Substitutions in a minibinder against a Microcoleus SLOG family protein

Target, a SLOG family protein from an unclassified Microcoleus (possibly one domain of it): MYSPKLELLDYKIAIDREIHAQPELKEYNTAFFTGHRGVGQSVVKPINKLINMAISHGVTEFFSGMAIGTDLLAAEILTDRHLPWKAITPCPYQCIKWEKTHQNAYWQLLRSADAEIRISENYTPTCMMERNAYMVKHADLCLAVWDGRSNGGTYQTLKMARKAKKLIFAYNPQSNSFRTIDDHL

Starting binder, 64 residues: MIIIFRNPKYSKLFYEIKDEYTKYYGKTYQEYVEKFIEFSDKYGGKAISKGFTKELLEKFLFEQ

In silico complex, binder last:
Amino acid sequence: MYSPKLELLDYKIAIDREIHAQPELKEYNTAFFTGHRGVGQSVVKPINKLINMAISHGVTEFFSGMAIGTDLLAAEILTDRHLPWKAITPCPYQCIKWEKTHQNAYWQLLRSADAEIRISENYTPTCMMERNAYMVKHADLCLAVWDGRSNGGTYQTLKMARKAKKLIFAYNPQSNSFRTIDDHL
Amino acid sequence: MIIIFRNPKYSKLFYEIKDEYTKYYGKTYQEYVEKFIEFSDKYGGKAISKGFTKELLEKFLFEQ
């Protein structure tokens, strides 16, 4: 009897040897953004610097959670720079309660992502937290716009990132300074 | 959890391997989707940038 599984295995062994001779994963391949909602154009240059730092560490793809502020600004910059990125969304119509201009920006940027990972098919009370947990788990590096406050969603995501031992590059918009966090927050 | 493709390089790669993974190894469509998402989180930027990812996806799927 002919066994396709046995032939496929032999083929995969040969392919595997070929793949090992070509580009390997680096320590940092994917970065995600987290940061304050109440930021605007003044953080565009800092976000570009965070992106450049990530690229210098080997990052080739980015995640944006598509929240107002940091996440949407990052998605816009990534799109303008033609850098690969995915939208990591908590549920359909994440923007439904936002002002119309933010909703329009959301949909336009979502269409520009290379892919969307949608965490839940419906809104749930925990879907925003689950979306953040996904990014922490599946990215190698965190890019943050964080004023150092010990409360709120950005802080909670940064705590998760450090618990998972993920390196953080952070810009503080209050002090206009950059910080690398590889230890306690 | 689902993936929605916007870049055709993702959808092309996804469908090139789907039947092989599900047919030959008895895996469900949902298992394939989950593995593809995981692969794309590690290699997706390289796949989009360089366009050479079928062999890497096969390695990722079959060396687990």

The site centred on a target strand, A115 to R118, and the loop residue D114 before it. In the starting model, the binder's first strand paired with this stretch, its second helix lay by target K86, Y134 and H138, and its third faced the target's N-terminal region. All structures were computed, and each change in binding was a model's assessment of the predicted interface, not a measurement. Each round altered the template, the best binder up to that point.

Round 1. E63→L replaced a glutamate in the binder's tail that lay near the like charge of target D16. The variant was a better predicted binder and became the template. L63 made no lasting contact, so relief of repulsion was a plausible cause. The binder also shifted: K42 gained a salt bridge to target D140 and G45 a backbone hydrogen bond to target E61, while E20 lost its salt bridge to target K12.

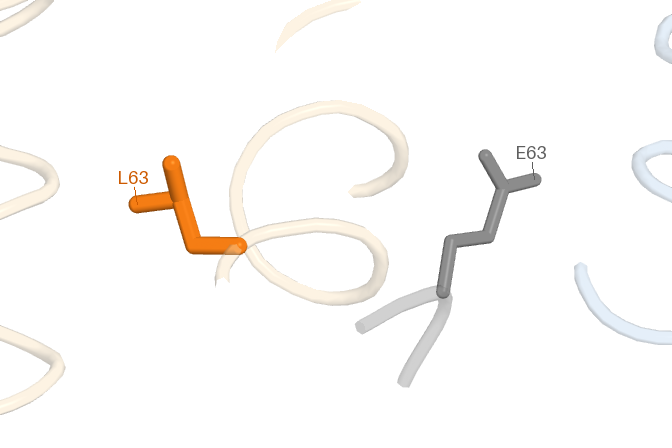
E63→L, with the old binder laid onto the new pose, the old side chain gray and the new orange; target residues, blue in other close-ups, are too distant to appear. Each close-up shows one of several predicted models, with close polar atoms joined by dashes; the text counts only contacts that most of the models share.

Round 2. F62→Y added a hydroxyl to a third-helix ring that packed against target I15 and I19. This was predicted to diminish binding sharply, and F62 was kept. The model could not place the variant reliably. A polar group may have been poorly accommodated among those hydrophobic side chains.

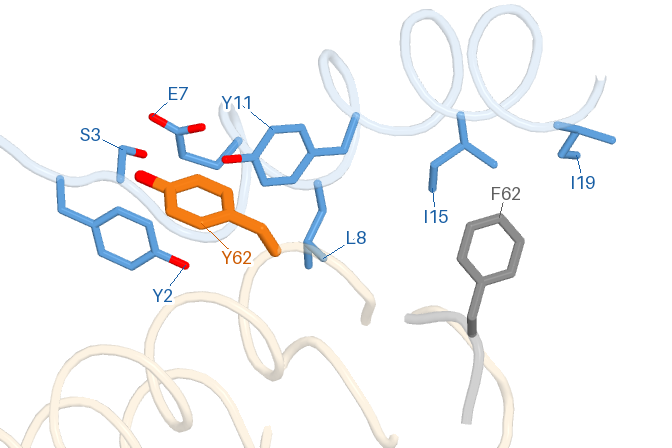
F62→Y laid onto the earlier pose, near target Y11, I15 and I19.

Round 3. E58→D shortened a third-helix side chain that touched target I15 and sat near the negative charge of target E18. It came out ahead in the prediction and was carried forward. D58 had no persistent target contact, and the binder moved again, with Y25 leaving target L8. The shorter side chain may have eased crowding or repulsion.

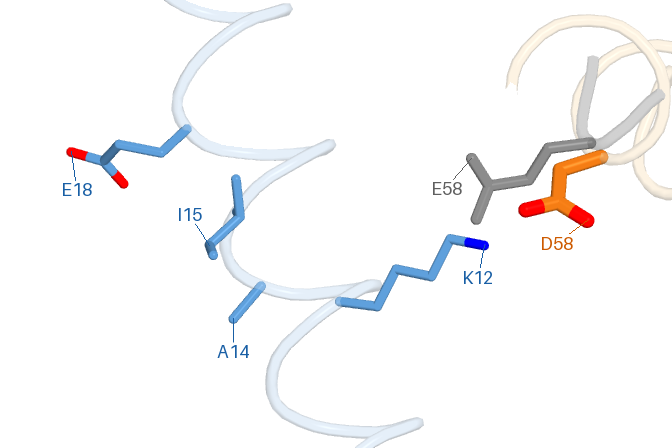
E58→D beside target K12, A14, I15 and E18.

Round 4. R6→M altered the loop after the binder's strand. The arginine formed a salt bridge with target E116, hydrogen-bonded to the backbone of target L110 and D114, and packed on L110 and R111, although it lay near the positive R118. The variant underperformed badly in silico and was dropped. Methionine packed broadly and kept the backbone bond to D114, but lost the salt bridge and the L110 bond. Nonpolar contact apparently could not replace them.

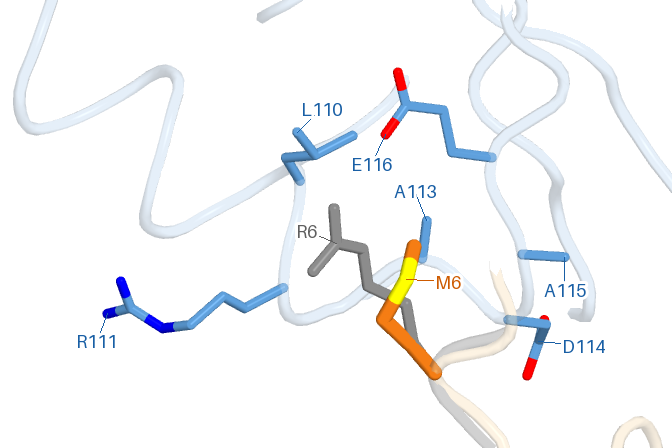
R6→M, with the old binder laid onto the new pose, near target L110, R111, D114 and E116.

Round 5. R6→S put a small polar residue in place of the same arginine, which linked target L110 and E116. Affinity was expected to fall steeply, so R6 stayed. Only the backbone bond to target D114 survived, probably because serine was too short to reach the other partners.

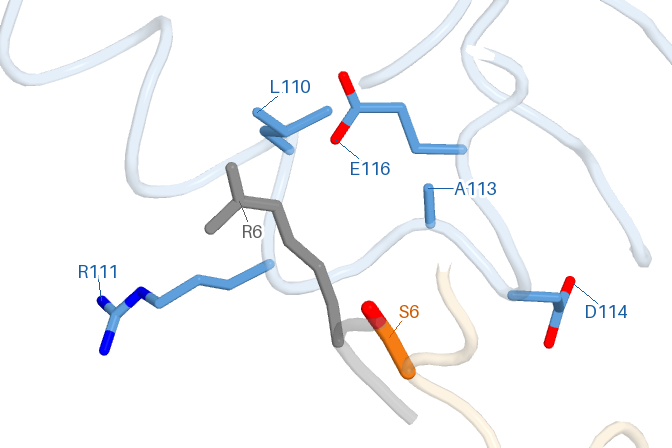
R6→S among target L110, R111, D114 and E116.

Round 6. D58→Q placed a longer, neutral side chain where aspartate made no regular contact. The result was a much poorer predicted binder, and D58 was retained. Q58 hydrogen-bonded to target Y11 and touched I15, but the pose changed and binder D41 lost its packing against target Y134 and H138. Both glutamate and glutamine reached I15 and trailed aspartate, suggesting that length mattered and that contact here came at a cost elsewhere.

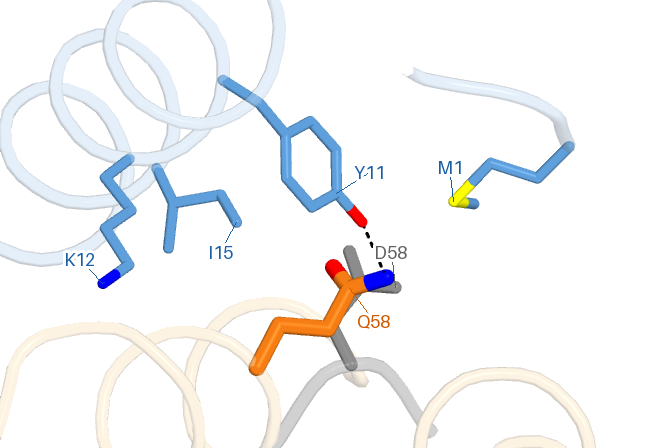
D58→Q near target Y11, K12 and I15.

Round 7. I2→G removed the side chain of a strand residue that paired with the backbone of target R118 and packed against E121. The variant came out far behind in the prediction and was set aside. The backbone bond persisted, but the packing was gone. Glycine's flexibility may also have destabilized the strand.

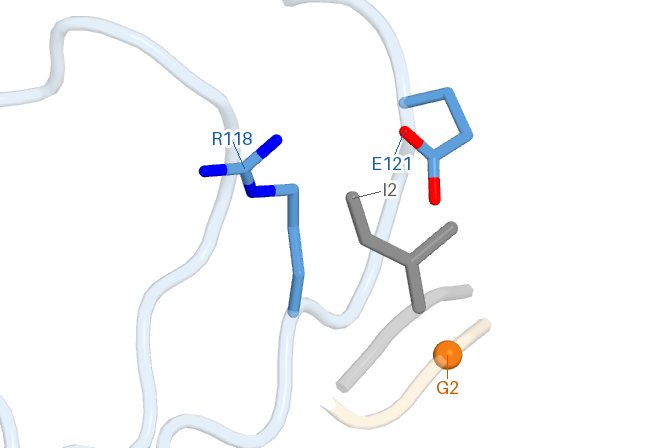
I2→G next to target R118 and E121.

Round 8. D41→K reversed a charge on the second helix. The aspartate formed a salt bridge with target K86, hydrogen-bonded to Y134 and H138, packed on F63 and shared a backbone-mediated bond with T30. Predicted binding dropped drastically, leaving the template unchanged. No dependable pose emerged. Lysine would presumably have repelled K86 and could not have accepted the side-chain hydrogen bonds.

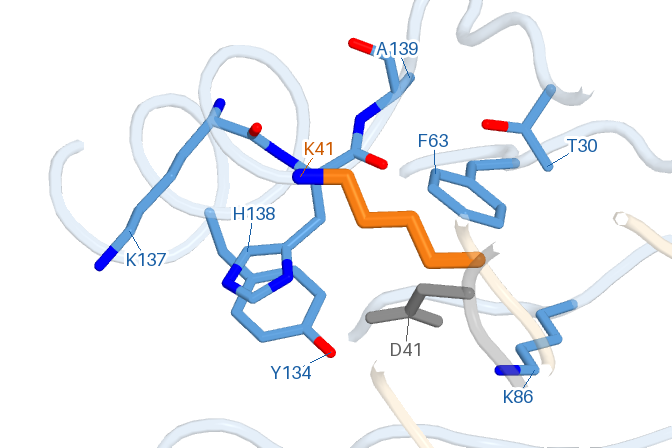
D41→K laid onto the earlier pose, among target T30, F63, K86, Y134 and H138.

Round 9. Y43→N exchanged a second-helix tyrosine that only grazed target N29. It was expected to reduce affinity greatly and was not adopted. The model found no convincing arrangement for the complex. So faint a contact did not explain this, although the ring may have supported the binder's own fold.

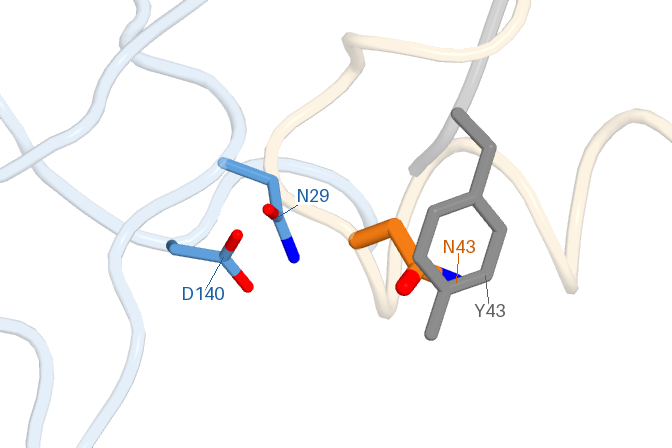
Y43→N laid onto the earlier pose, near target N29 and D140.

Round 10. R6→K conserved the charge of the arginine that engaged target E116, L110 and R111. In silico, the variant underperformed by a wide margin, and R6 again remained. Lysine touched target A113 and D114 and kept the backbone bond, but made neither the salt bridge nor the L110 bond. The binder shifted, and its I3 lost target A115 and I117. Together with methionine and serine, this pointed to a need for arginine's long reach and branched hydrogen-bond donors.

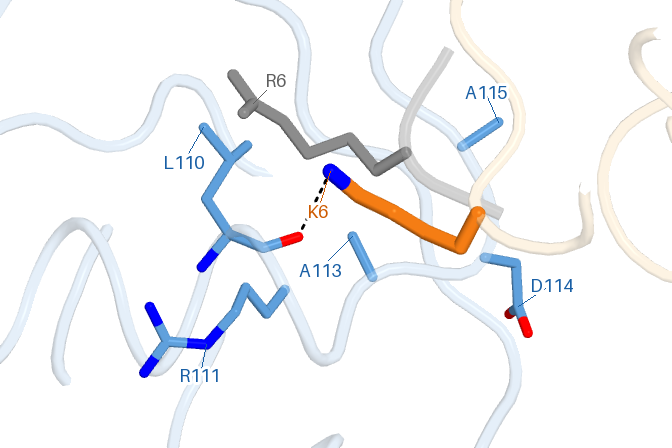
R6→K, with the old binder laid onto the new pose, near target L110, R111, A113 and D114.

Round 11. N7→K changed a loop residue that packed on target D114 and hydrogen-bonded to it through both backbone and side chain. The lysine variant was a far poorer predicted binder and was discarded. Its placement on the target was uncertain. Despite a complementary charge, lysine may have been too long for this close contact.

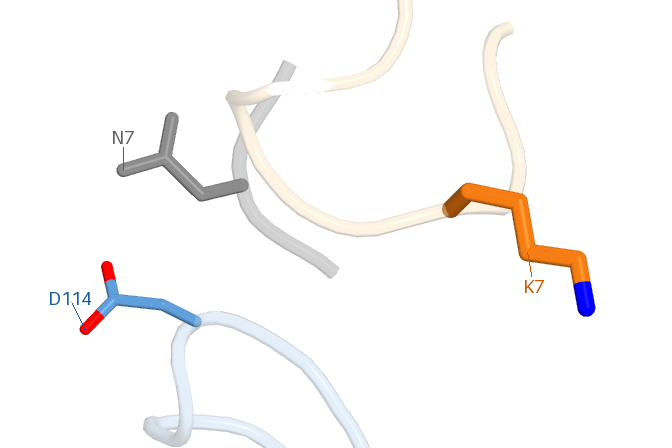
N7→K laid onto the earlier pose, beside target D114.

Round 12. N7→T offered a hydroxyl in place of the amide that bonded to target D114. Predicted binding was essentially unchanged, and the template kept N7. Threonine reproduced the hydrogen bonds and packing, while binder R6 gained contact with target A115. A compact hydrogen-bonding side chain seemed sufficient here.

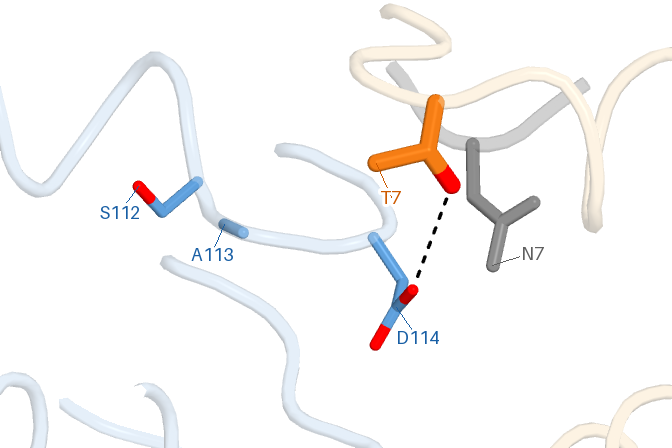
N7→T near target S112, A113 and D114.

Round 13. K42→I replaced the second-helix lysine that formed a salt bridge with target D140. The substitution was predicted to diminish binding and was not kept. Isoleucine rested against target N29 instead, which probably did not compensate for the lost charge pair.

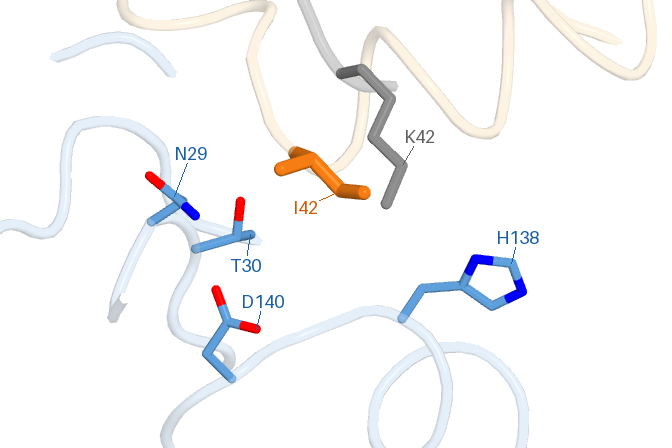
K42→I among target N29, T30, H138 and D140.

Round 14. I3→L swapped in an isomer of the strand residue that packed on target A115 and I117. It fell well behind the template in the prediction, so I3 stayed. Leucine only brushed that strand, although binder F62 gained contact with target I19. Isoleucine's β-branched shape likely suited both the strand conformation and this small hydrophobic patch.

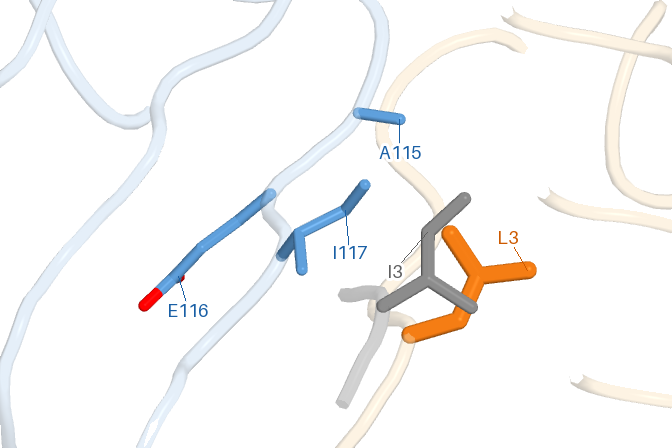
I3→L, with the old binder laid onto the new pose, against target A115, E116 and I117.

Round 15. Y10→N shrank a first-helix residue that hydrogen-bonded to target E61 and packed against E61, K86, D114 and A115. A large loss of affinity was expected, and Y10 was retained. The variant had no well-defined pose. Asparagine probably could neither fill the ring's space nor reach E61.

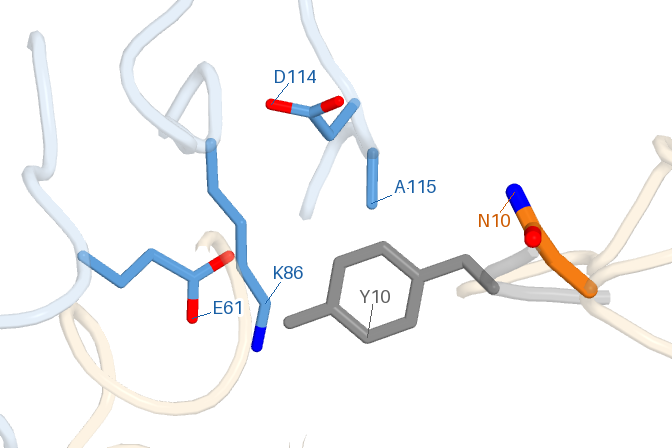
Y10→N laid onto the earlier pose, among target E61, K86, D114 and A115.

Round 16. S40→E introduced a charge at a second-helix serine that hydrogen-bonded to target K86. The variant strongly underperformed in silico and was rejected. Glutamate formed a salt bridge with K86, but also approached the negative target E61. The binder shifted, losing the I3 packing and the salt bridge from R6 to target E116. Added bulk and repulsion may have outweighed the new pairing.

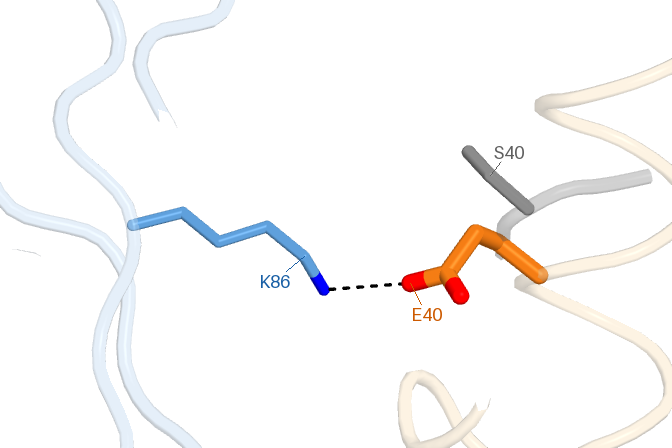
S40→E, with the old binder laid onto the new pose, beside target K86.

The best design was the template from round 3, carrying E58→D + E63→L. It was a far better predicted binder than the starting design, with a confidently modelled interface, although neither new side chain made a sustained target contact.

Final binder: MIIIFRNPKYSKLFYEIKDEYTKYYGKTYQEYVEKFIEFSDKYGGKAISKGFTKELLDKFLFLQ

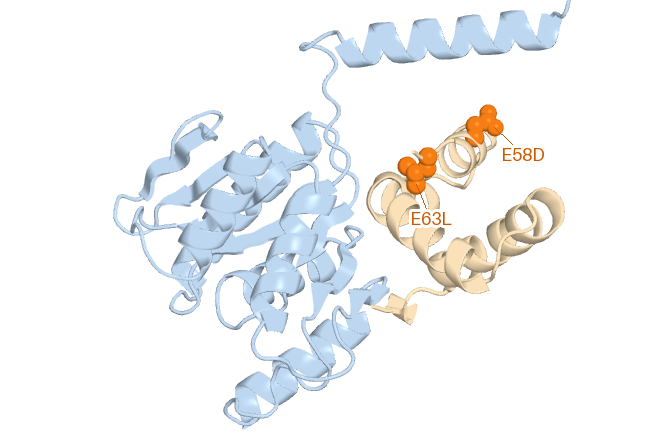
The final complex, with the target pale blue, the binder pale orange and the side chains that differ from the start as orange spheres.

For this target, the predictions favored a binder strand paired with target E116 and R118, with a side chain such as isoleucine at position 2 and isoleucine at 3 over target A115 and I117. The following loop did best with arginine at 6, bridging target L110 and E116, and asparagine or threonine at 7 against target D114. Tyrosine at 10 spanned target E61, K86 and A115. On the second helix, the preferred residues were a small serine at 40 and aspartate at 41 by target K86, and lysine at 42 opposite target D140. Tyrosine at 43 was also favored, for reasons the contacts left unclear.

The predictions argued against a hydroxyl on F62, a longer side chain at 58, and acidic residues reaching toward target D16 or E61. They also cautioned against assuming that similar residues were interchangeable, or that an added contact would help when it came with a shift away from the central interactions.